# Tuning a helical minibinder against a DUF5721 family protein

The target was a DUF5721 family protein from Lachnospiraceae: MTSLTIADIKDFTGKLFLAEVFDNFLTTEAEFSTTFQVTLDGHLLEREKDCPDEYVRWKKIRPLAFQIIKGKQLPKSFHIVFKLAGENVPRTLQSMGVPFTEEDVAGLYLNIRYENHQIYCVTGCSLRTFSLDKSLEKEWDEVIKRFLRHHQIPFEEA

The starting binder was a 70-residue helical miniprotein: MDPEEIFFRLMFLGGLAMGMDEEEFEEVYEEIQEFLEELAKEDPELAKKFRKTLEEIRKEYEEYRKERGQ

Structure prediction before any mutation:
Amino acid sequence: MTSLTIADIKDFTGKLFLAEVFDNFLTTEAEFSTTFQVTLDGHLLEREKDCPDEYVRWKKIRPLAFQIIKGKQLPKSFHIVFKLAGENVPRTLQSMGVPFTEEDVAGLYLNIRYENHQIYCVTGCSLRTFSLDKSLEKEWDEVIKRFLRHHQIPFEEA
Amino acid sequence: MDPEEIFFRLMFLGGLAMGMDEEEFEEVYEEIQEFLEELAKEDPELAKKFRKTLEEIRKEYEEYRKERGQ
């Protein structure tokens, strides 16, 4: 687990809400606090045929999120929970070289938090069974840093 | 409103402007100007810096709209 502070707020907000940078992440939940609070539950109630996703993709949520946060009522805070889509988990695990398979992994998460006048990217991972091996957690941190660098999103490490 | 919140409103306007129509942009622009008038009573140098940033954002927005024929 690591917390990365976004250095360029203007650029990041455009990439998050207007560009496709995060569109392939699943969105488990989101919360936006302006003058009132909007909470989005990303659980899919009806699944498309042959689609394994349990949560909606950011691509579908992003236009709604933009409508909530634009205009006069800019957010005081927001929190978005991204999850790595299932089709990307095996390739990502293979690149990490960790002793875990996709059956071991409940989720690989990227949390976007705007709070206290800062924007943070906070990593998380969840195993289906208990393990003291921190290698998945550490390698996921590096994958996220590489992702941000690839999209030219500057950040500072804690 | 405190200066940090005004700063984030500026950054959000700058980051989101290209997805706004003119009415939406002007509403946020005018709101920020009102906050800057109040800030100028307490911290005129910071208000001056924020106004410069706001005008740069508006100039970029107007150039973007012209290039798209809007």

The site combined a hydrophobic surface, including target I9, F17, F66, I69, F78 and Y114, with a loop running from K70 to P75. Binder helix 1 laid F8, M11, F12 and L16 across it. Helix 2 met the loop, where binder E24 formed a salt bridge with target K70, and E60 in helix 3 formed another with target K10.

Every structure and outcome here came from computation, and no binding was measured. Mutations always refer to the binder, and each design was made from and compared with the current lead, initially the starting sequence.

## Helix 1 and the hydrophobic surface

The first design, M11I+F12M+L16M, scored far below the current lead. Binder I11 kept the contacts with target I9 and K10, but M12 retained only target T13 and P75, losing L74, F78 and Y114. Binder M16 exchanged target F17 for T13. A flexible methionine probably filled the space less well than the broad F12 ring, although none of these mutations was tested alone.

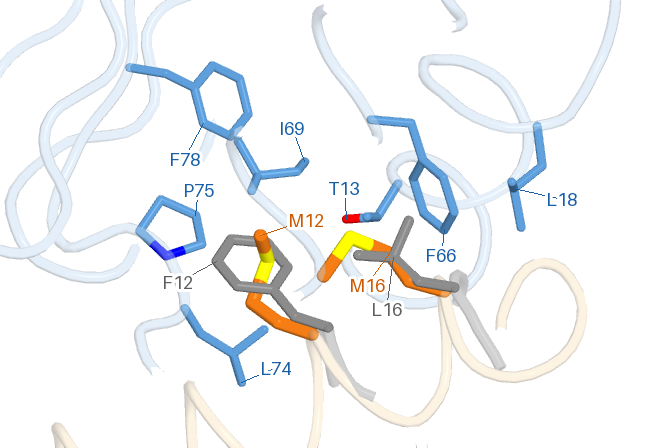
L16M and F12M, with old side chains in gray, new ones in orange, and target residues including T13, F66, I69, L74 and F78 in blue. These views use one predicted model apiece and draw its polar contacts as dashes; the discussion ignores those that don't recur across predictions.

With F8L+G14V+L16N, computed binding went down sharply. Binder F8 had rested against target I9, Y114, H117 and Q118, G14 had grazed target K10, and L16 had covered target F17, F66 and I69. The variant could not be placed reliably, so its contacts were unknown. Putting polar asparagine against a hydrophobic patch was one plausible cost.

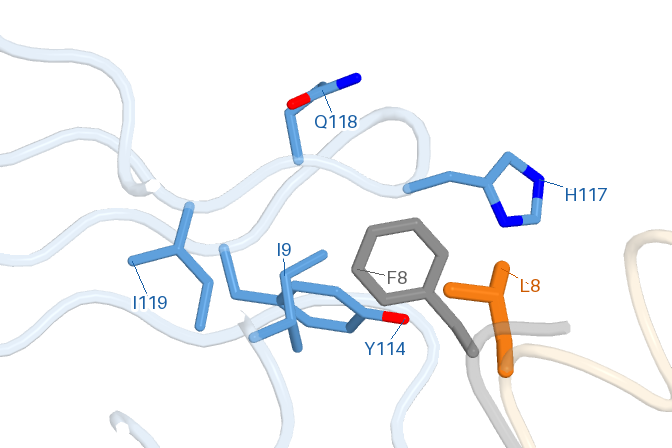
F8L beside target I9, Y114, H117, Q118 and I119.

L16V+G19W+E60Q was predicted to diminish binding greatly, and it gave no dependable bound structure. Valine shortened the side chain facing target F17, F66 and I69, tryptophan added bulk near target L18 and F66, and glutamine removed the charge paired with target K10. Any of these could have contributed.

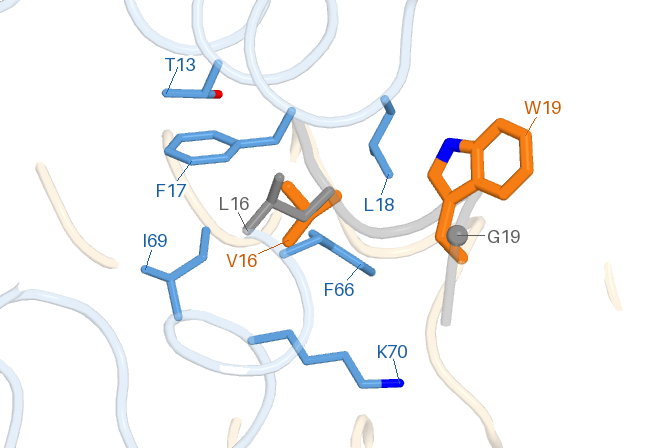
L16V and G19W near target F17, L18, F66 and I69.

## Helix 3 and target K10

E60K scored below the current lead. The salt bridge to target K10 gave way to neighboring positive charges, which would be expected to repel. Elsewhere, binder L16 gained contact with target T13, while binder V28 lost target G71.

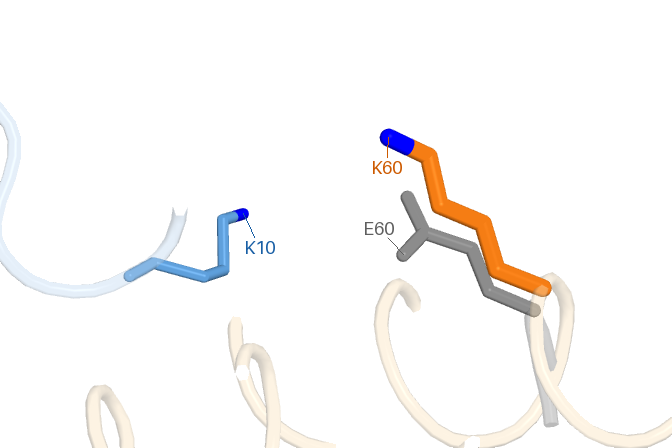
E60K beside target K10.

K48E left computed binding about the same. This was also a charge reversal in helix 3, but neither lysine nor glutamate made a lasting contact with the target here, which probably explained the indifference. It was not carried forward.

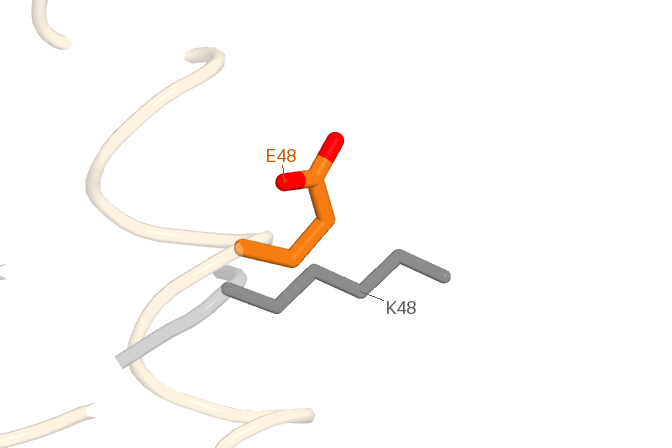
K48E, with no target residue near enough to be drawn.

E60F was predicted to diminish binding. Phenylalanine found no stable contact to replace the salt bridge with target K10, and binder E27 lost its packing against target K72. Since both a neutral and a positive replacement fell short, the attraction supplied by glutamate seemed to matter in itself.

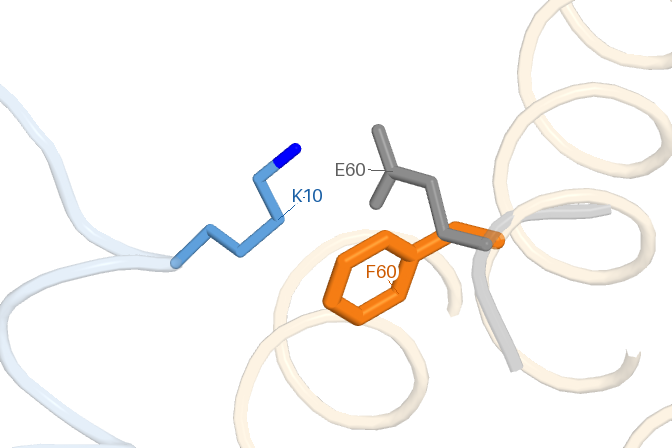
E60F beside target K10.

## The glycines and central ring of helix 1

G15Q sent computed binding far down, leaving no reliable placement of the binder. Binder G15 had only brushed target K10, T13, G14 and L18. Such light contact can look like room to grow, but glycine has no side chain and may have been what let the two helices approach so closely.

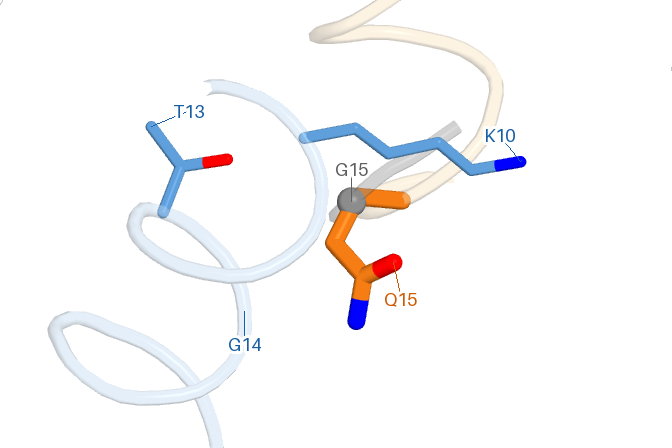
G15Q facing target K10, T13 and G14.

G19M scored far below the current lead. About a helical turn beyond position 15, binder G19 had lain just within reach of target L18 and F66. With methionine there, the bound arrangement became uncertain, suggesting that this spot also lacked room for a long side chain, even a hydrophobic one.

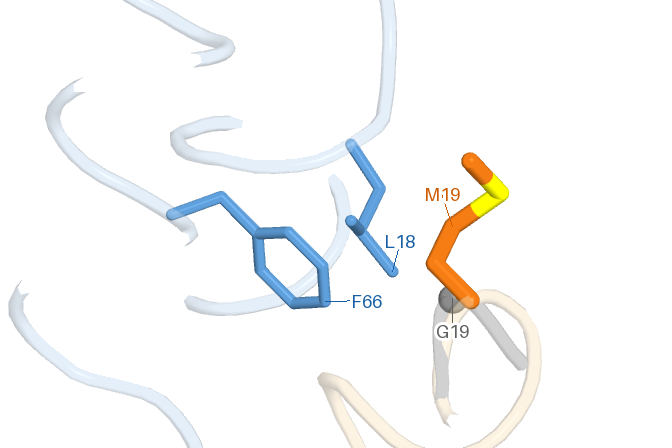
G19M beside target L18 and F66.

For F12H, computed binding went down steeply. Histidine kept target L74 and P75, packed against I69 and formed a hydrogen bond to its backbone, but lost target T13, F78 and Y114. The new bond apparently could not repay the loss of a larger, nonpolar ring seated among the target's aromatic residues.

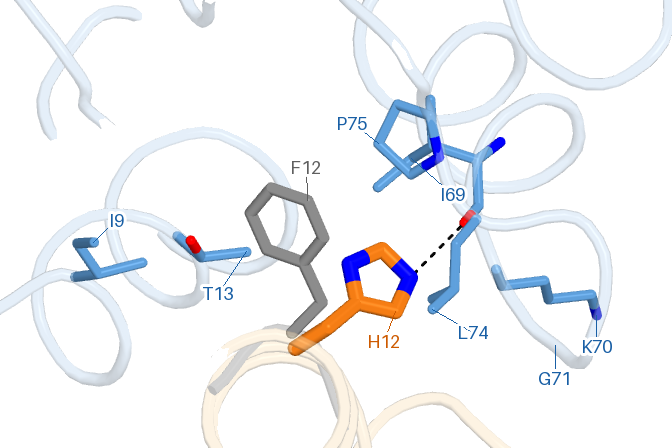
F12H among target T13, I69, L74 and P75.

## The target loop and the length of helix 1

R9Q was predicted to boost binding, and this design became the current lead. Arginine had simply leaned on target L74, whereas glutamine kept that packing and added a hydrogen bond to the L74 backbone. Binder F12 also gained target I119, L16 gained target T13, and E31 formed a hydrogen bond to target Q73, although V28 lost target G71. A neutral amide may have suited this lysine-bearing loop better than another positive charge.

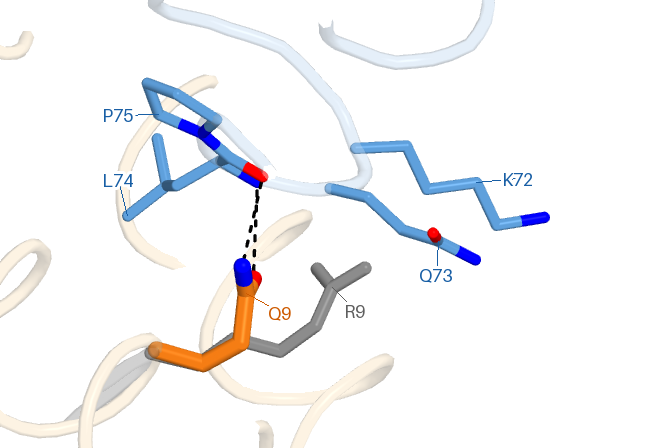
R9Q beside target K72, Q73, L74 and P75.

G15W scored far below the new lead. Where glycine had skimmed target K10, T13, G14 and L18, tryptophan yielded no trustworthy complex. An aromatic and a polar side chain had now fared alike at this position, pointing to size as the likely problem.

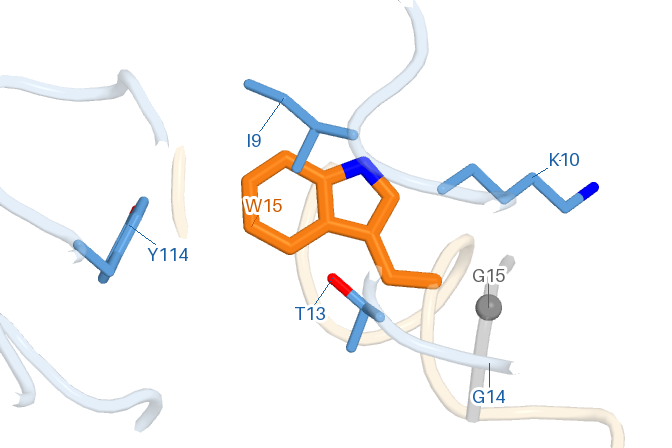
G15W near target I9, K10, T13, G14 and Y114.

Computed binding went far down with E4N+G19L+E60R, and the binder's position was unresolved. In the lead, binder E4 had touched target H117, G19 had sat near target L18, F66 and K70, and E60 had paired with target K10. Enlarging position 19 and reversing the charge at 60 had each been costly before, so little could be inferred about E4N.

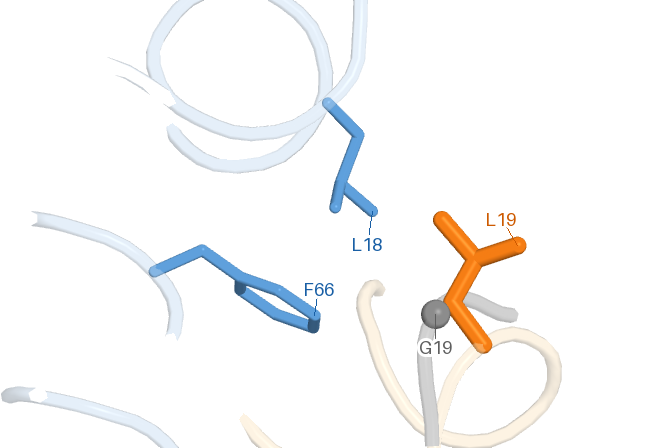
G19L beside target L18 and F66.

Q9L+G19S+E31F was predicted to diminish binding severely, again without a credible bound structure. Leucine could not make the side-chain hydrogen bond from binder Q9 to target L74. Phenylalanine could supply neither the salt bridge from binder E31 to target K72 nor its hydrogen bond to Q73. These accompanying changes left open whether a small serine alone would fit at position 19.

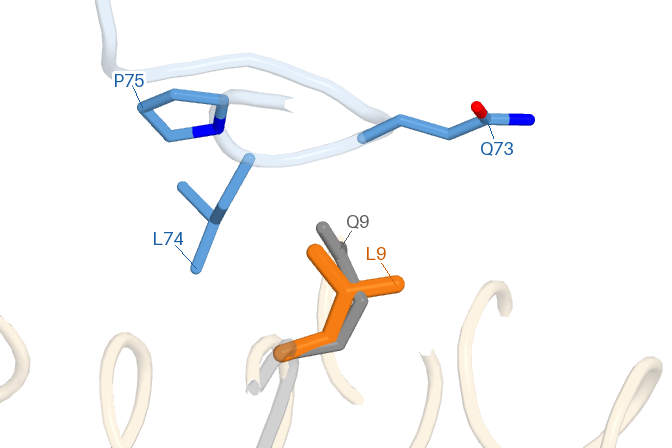
Q9L near target Q73, L74 and P75, with the variant laid onto the earlier design's pose.

E5D+F8M+Q9F scored above the current lead and replaced it, so all three mutations were carried forward. Binder E5 had hardly reached target H117, whereas D5 formed a hydrogen bond to it and packed against target L74. Binder M8 kept target I9, Y114 and H117 but gave up Q118 and I119. Binder F9 lost the backbone hydrogen bond and lay against target K72 and L74.

Nearby, binder M1 gained target L74, V28 traded target L74 for G71, and F12 lost target I9 and I119. Wider nonpolar coverage of the loop by helix 1 and the bond to target H117 may have outweighed the losses, but no single mutation could be credited.

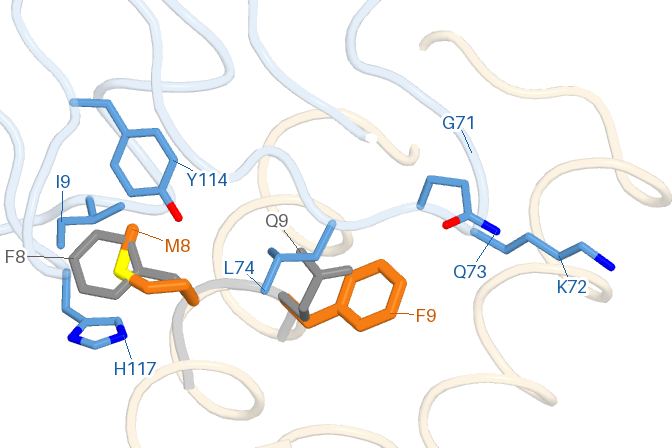
F8M and Q9F among target I9, K72, L74, Y114 and H117.

## Helix 3 and the edges near target K10 and K70

F50Y scored about level with the current lead and was not kept. Neither ring at this helix 3 position contacted the target consistently, so the added hydroxyl had no evident partner across the interface.

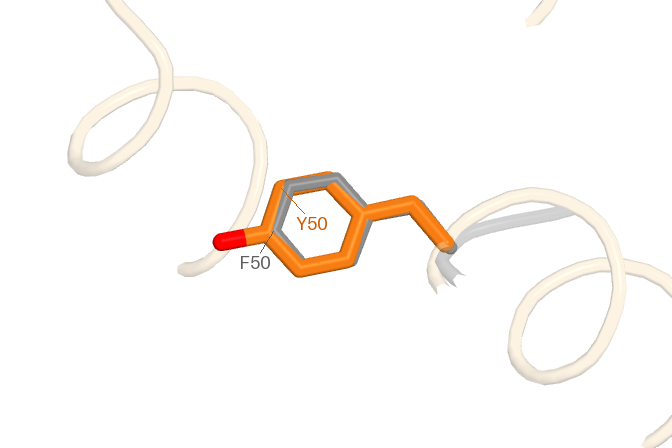
F50Y, with no target residue close enough to be shown.

M11Q+M20L+K59R made little difference to computed binding, and the lead stayed in place. Binder Q11 packed against target I9 and K10 as methionine had. In the loop after helix 1, L20 kept target K70 and added F66, while binder position 59 remained out of steady contact. Binder E27 lost target K72. Glutamine, unbranched and similar in length, appeared able to stand in for methionine in this combination.

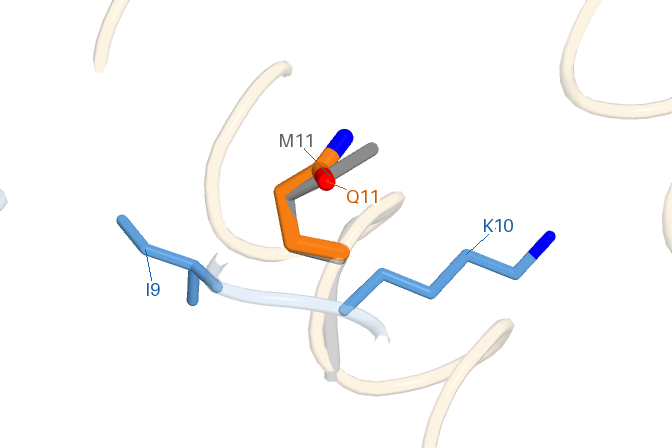
M11Q beside target I9 and K10.

M11Q+M20L+K48E also scored about the same as the lead and was not adopted. This time binder Q11 added a hydrogen bond to the backbone of target K10, L20 touched only target K70, and E48 had no regular partner on the target. As with F12H, an extra hydrogen bond did not guarantee a predicted gain.

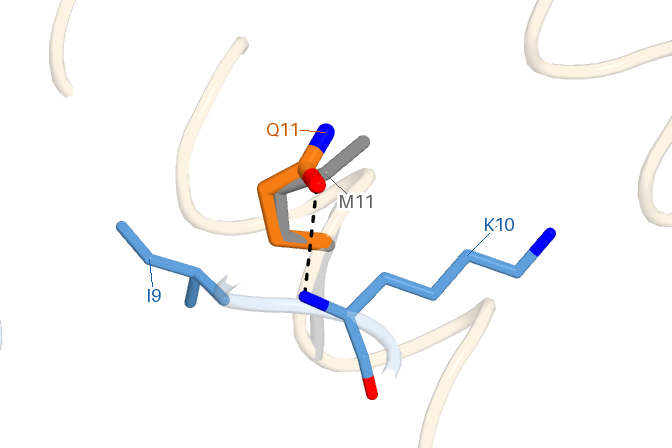
M11Q, from the design containing K48E, beside target I9 and K10.

With M11K+E24Q+E27Y, computed binding went down by a wide margin. Binder K11 kept target I9 but lost K10. In helix 2, Q24 still lay against target K70 without the salt bridge, while Y27 kept its packing with target K72 and added a hydrogen bond. Binder M8 also gained target L74. Each mutation made the binder more positive beside a target lysine, a plausible shared reason for the drop.

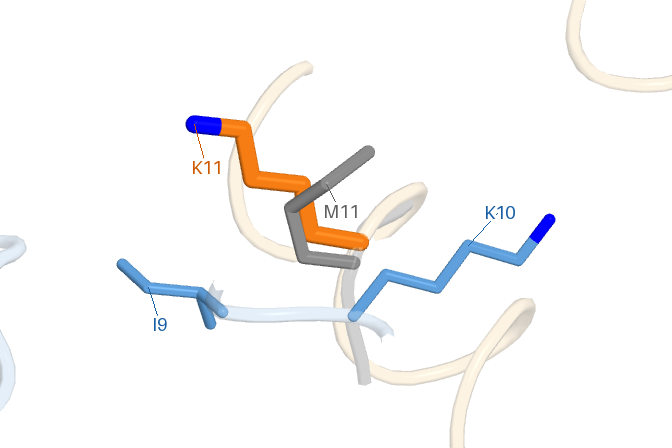
M11K beside target I9 and K10.

M11Y scored far below the current lead. Tyrosine held on to target I9 but lost the contact that methionine had made with target K10. Its rigid ring may have fitted this edge poorly, although that lost contact hardly explained so large a fall.

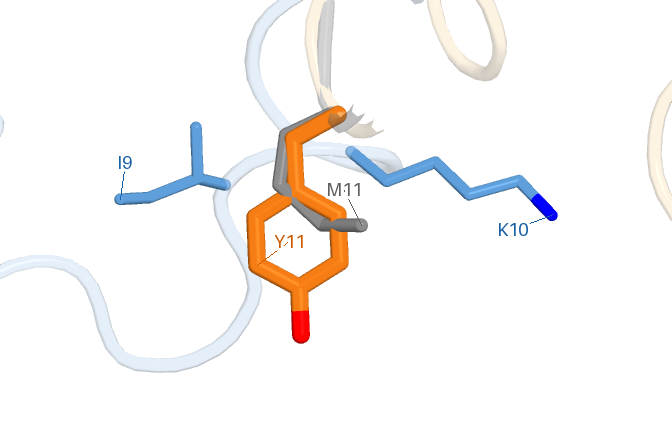
M11Y beside target I9 and K10.

## The whole interface

The best design came from E5D+F8M+Q9F and scored far above the starting binder, with a confidently predicted interface. Relative to the start it carried E5D+F8M+R9F, position 9 having passed through glutamine.

Its sequence was: MDPEDIFMFLMFLGGLAMGMDEEEFEEVYEEIQEFLEELAKEDPELAKKFRKTLEEIRKEYEEYRKERGQ

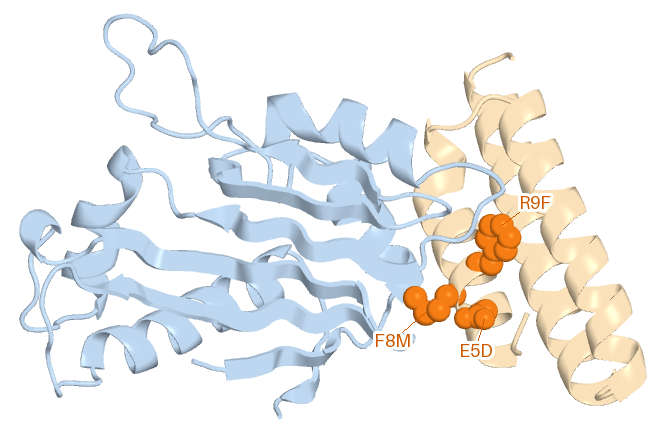
The final complex, with the target in pale blue, the binder in pale orange, and side chains that differ from the start as orange spheres.

The predictions favored a binder whose first helix presented a closely fitting hydrophobic face. Phenylalanine at position 12 reached target T13, L74, P75, F78 and Y114, and histidine was a poor substitute. Leucine at 16 covered the patch around target F17, F66 and I69, though its replacements were tested only in combinations. Position 11 seemed to suit a flexible, uncharged side chain touching both target I9 and K10. Toward target H117 and the loop, the preferred set was binder D5, M8 and F9.

Around that face, the predictions favored acidic residues opposite the target's lysines, most clearly binder E60 against target K10 and, less certainly, E24, E27 and E31 beside target K70 and K72. They argued against adding positive charge near those lysines, placing tyrosine at binder position 11, or replacing binder G15 and G19 with bulky side chains.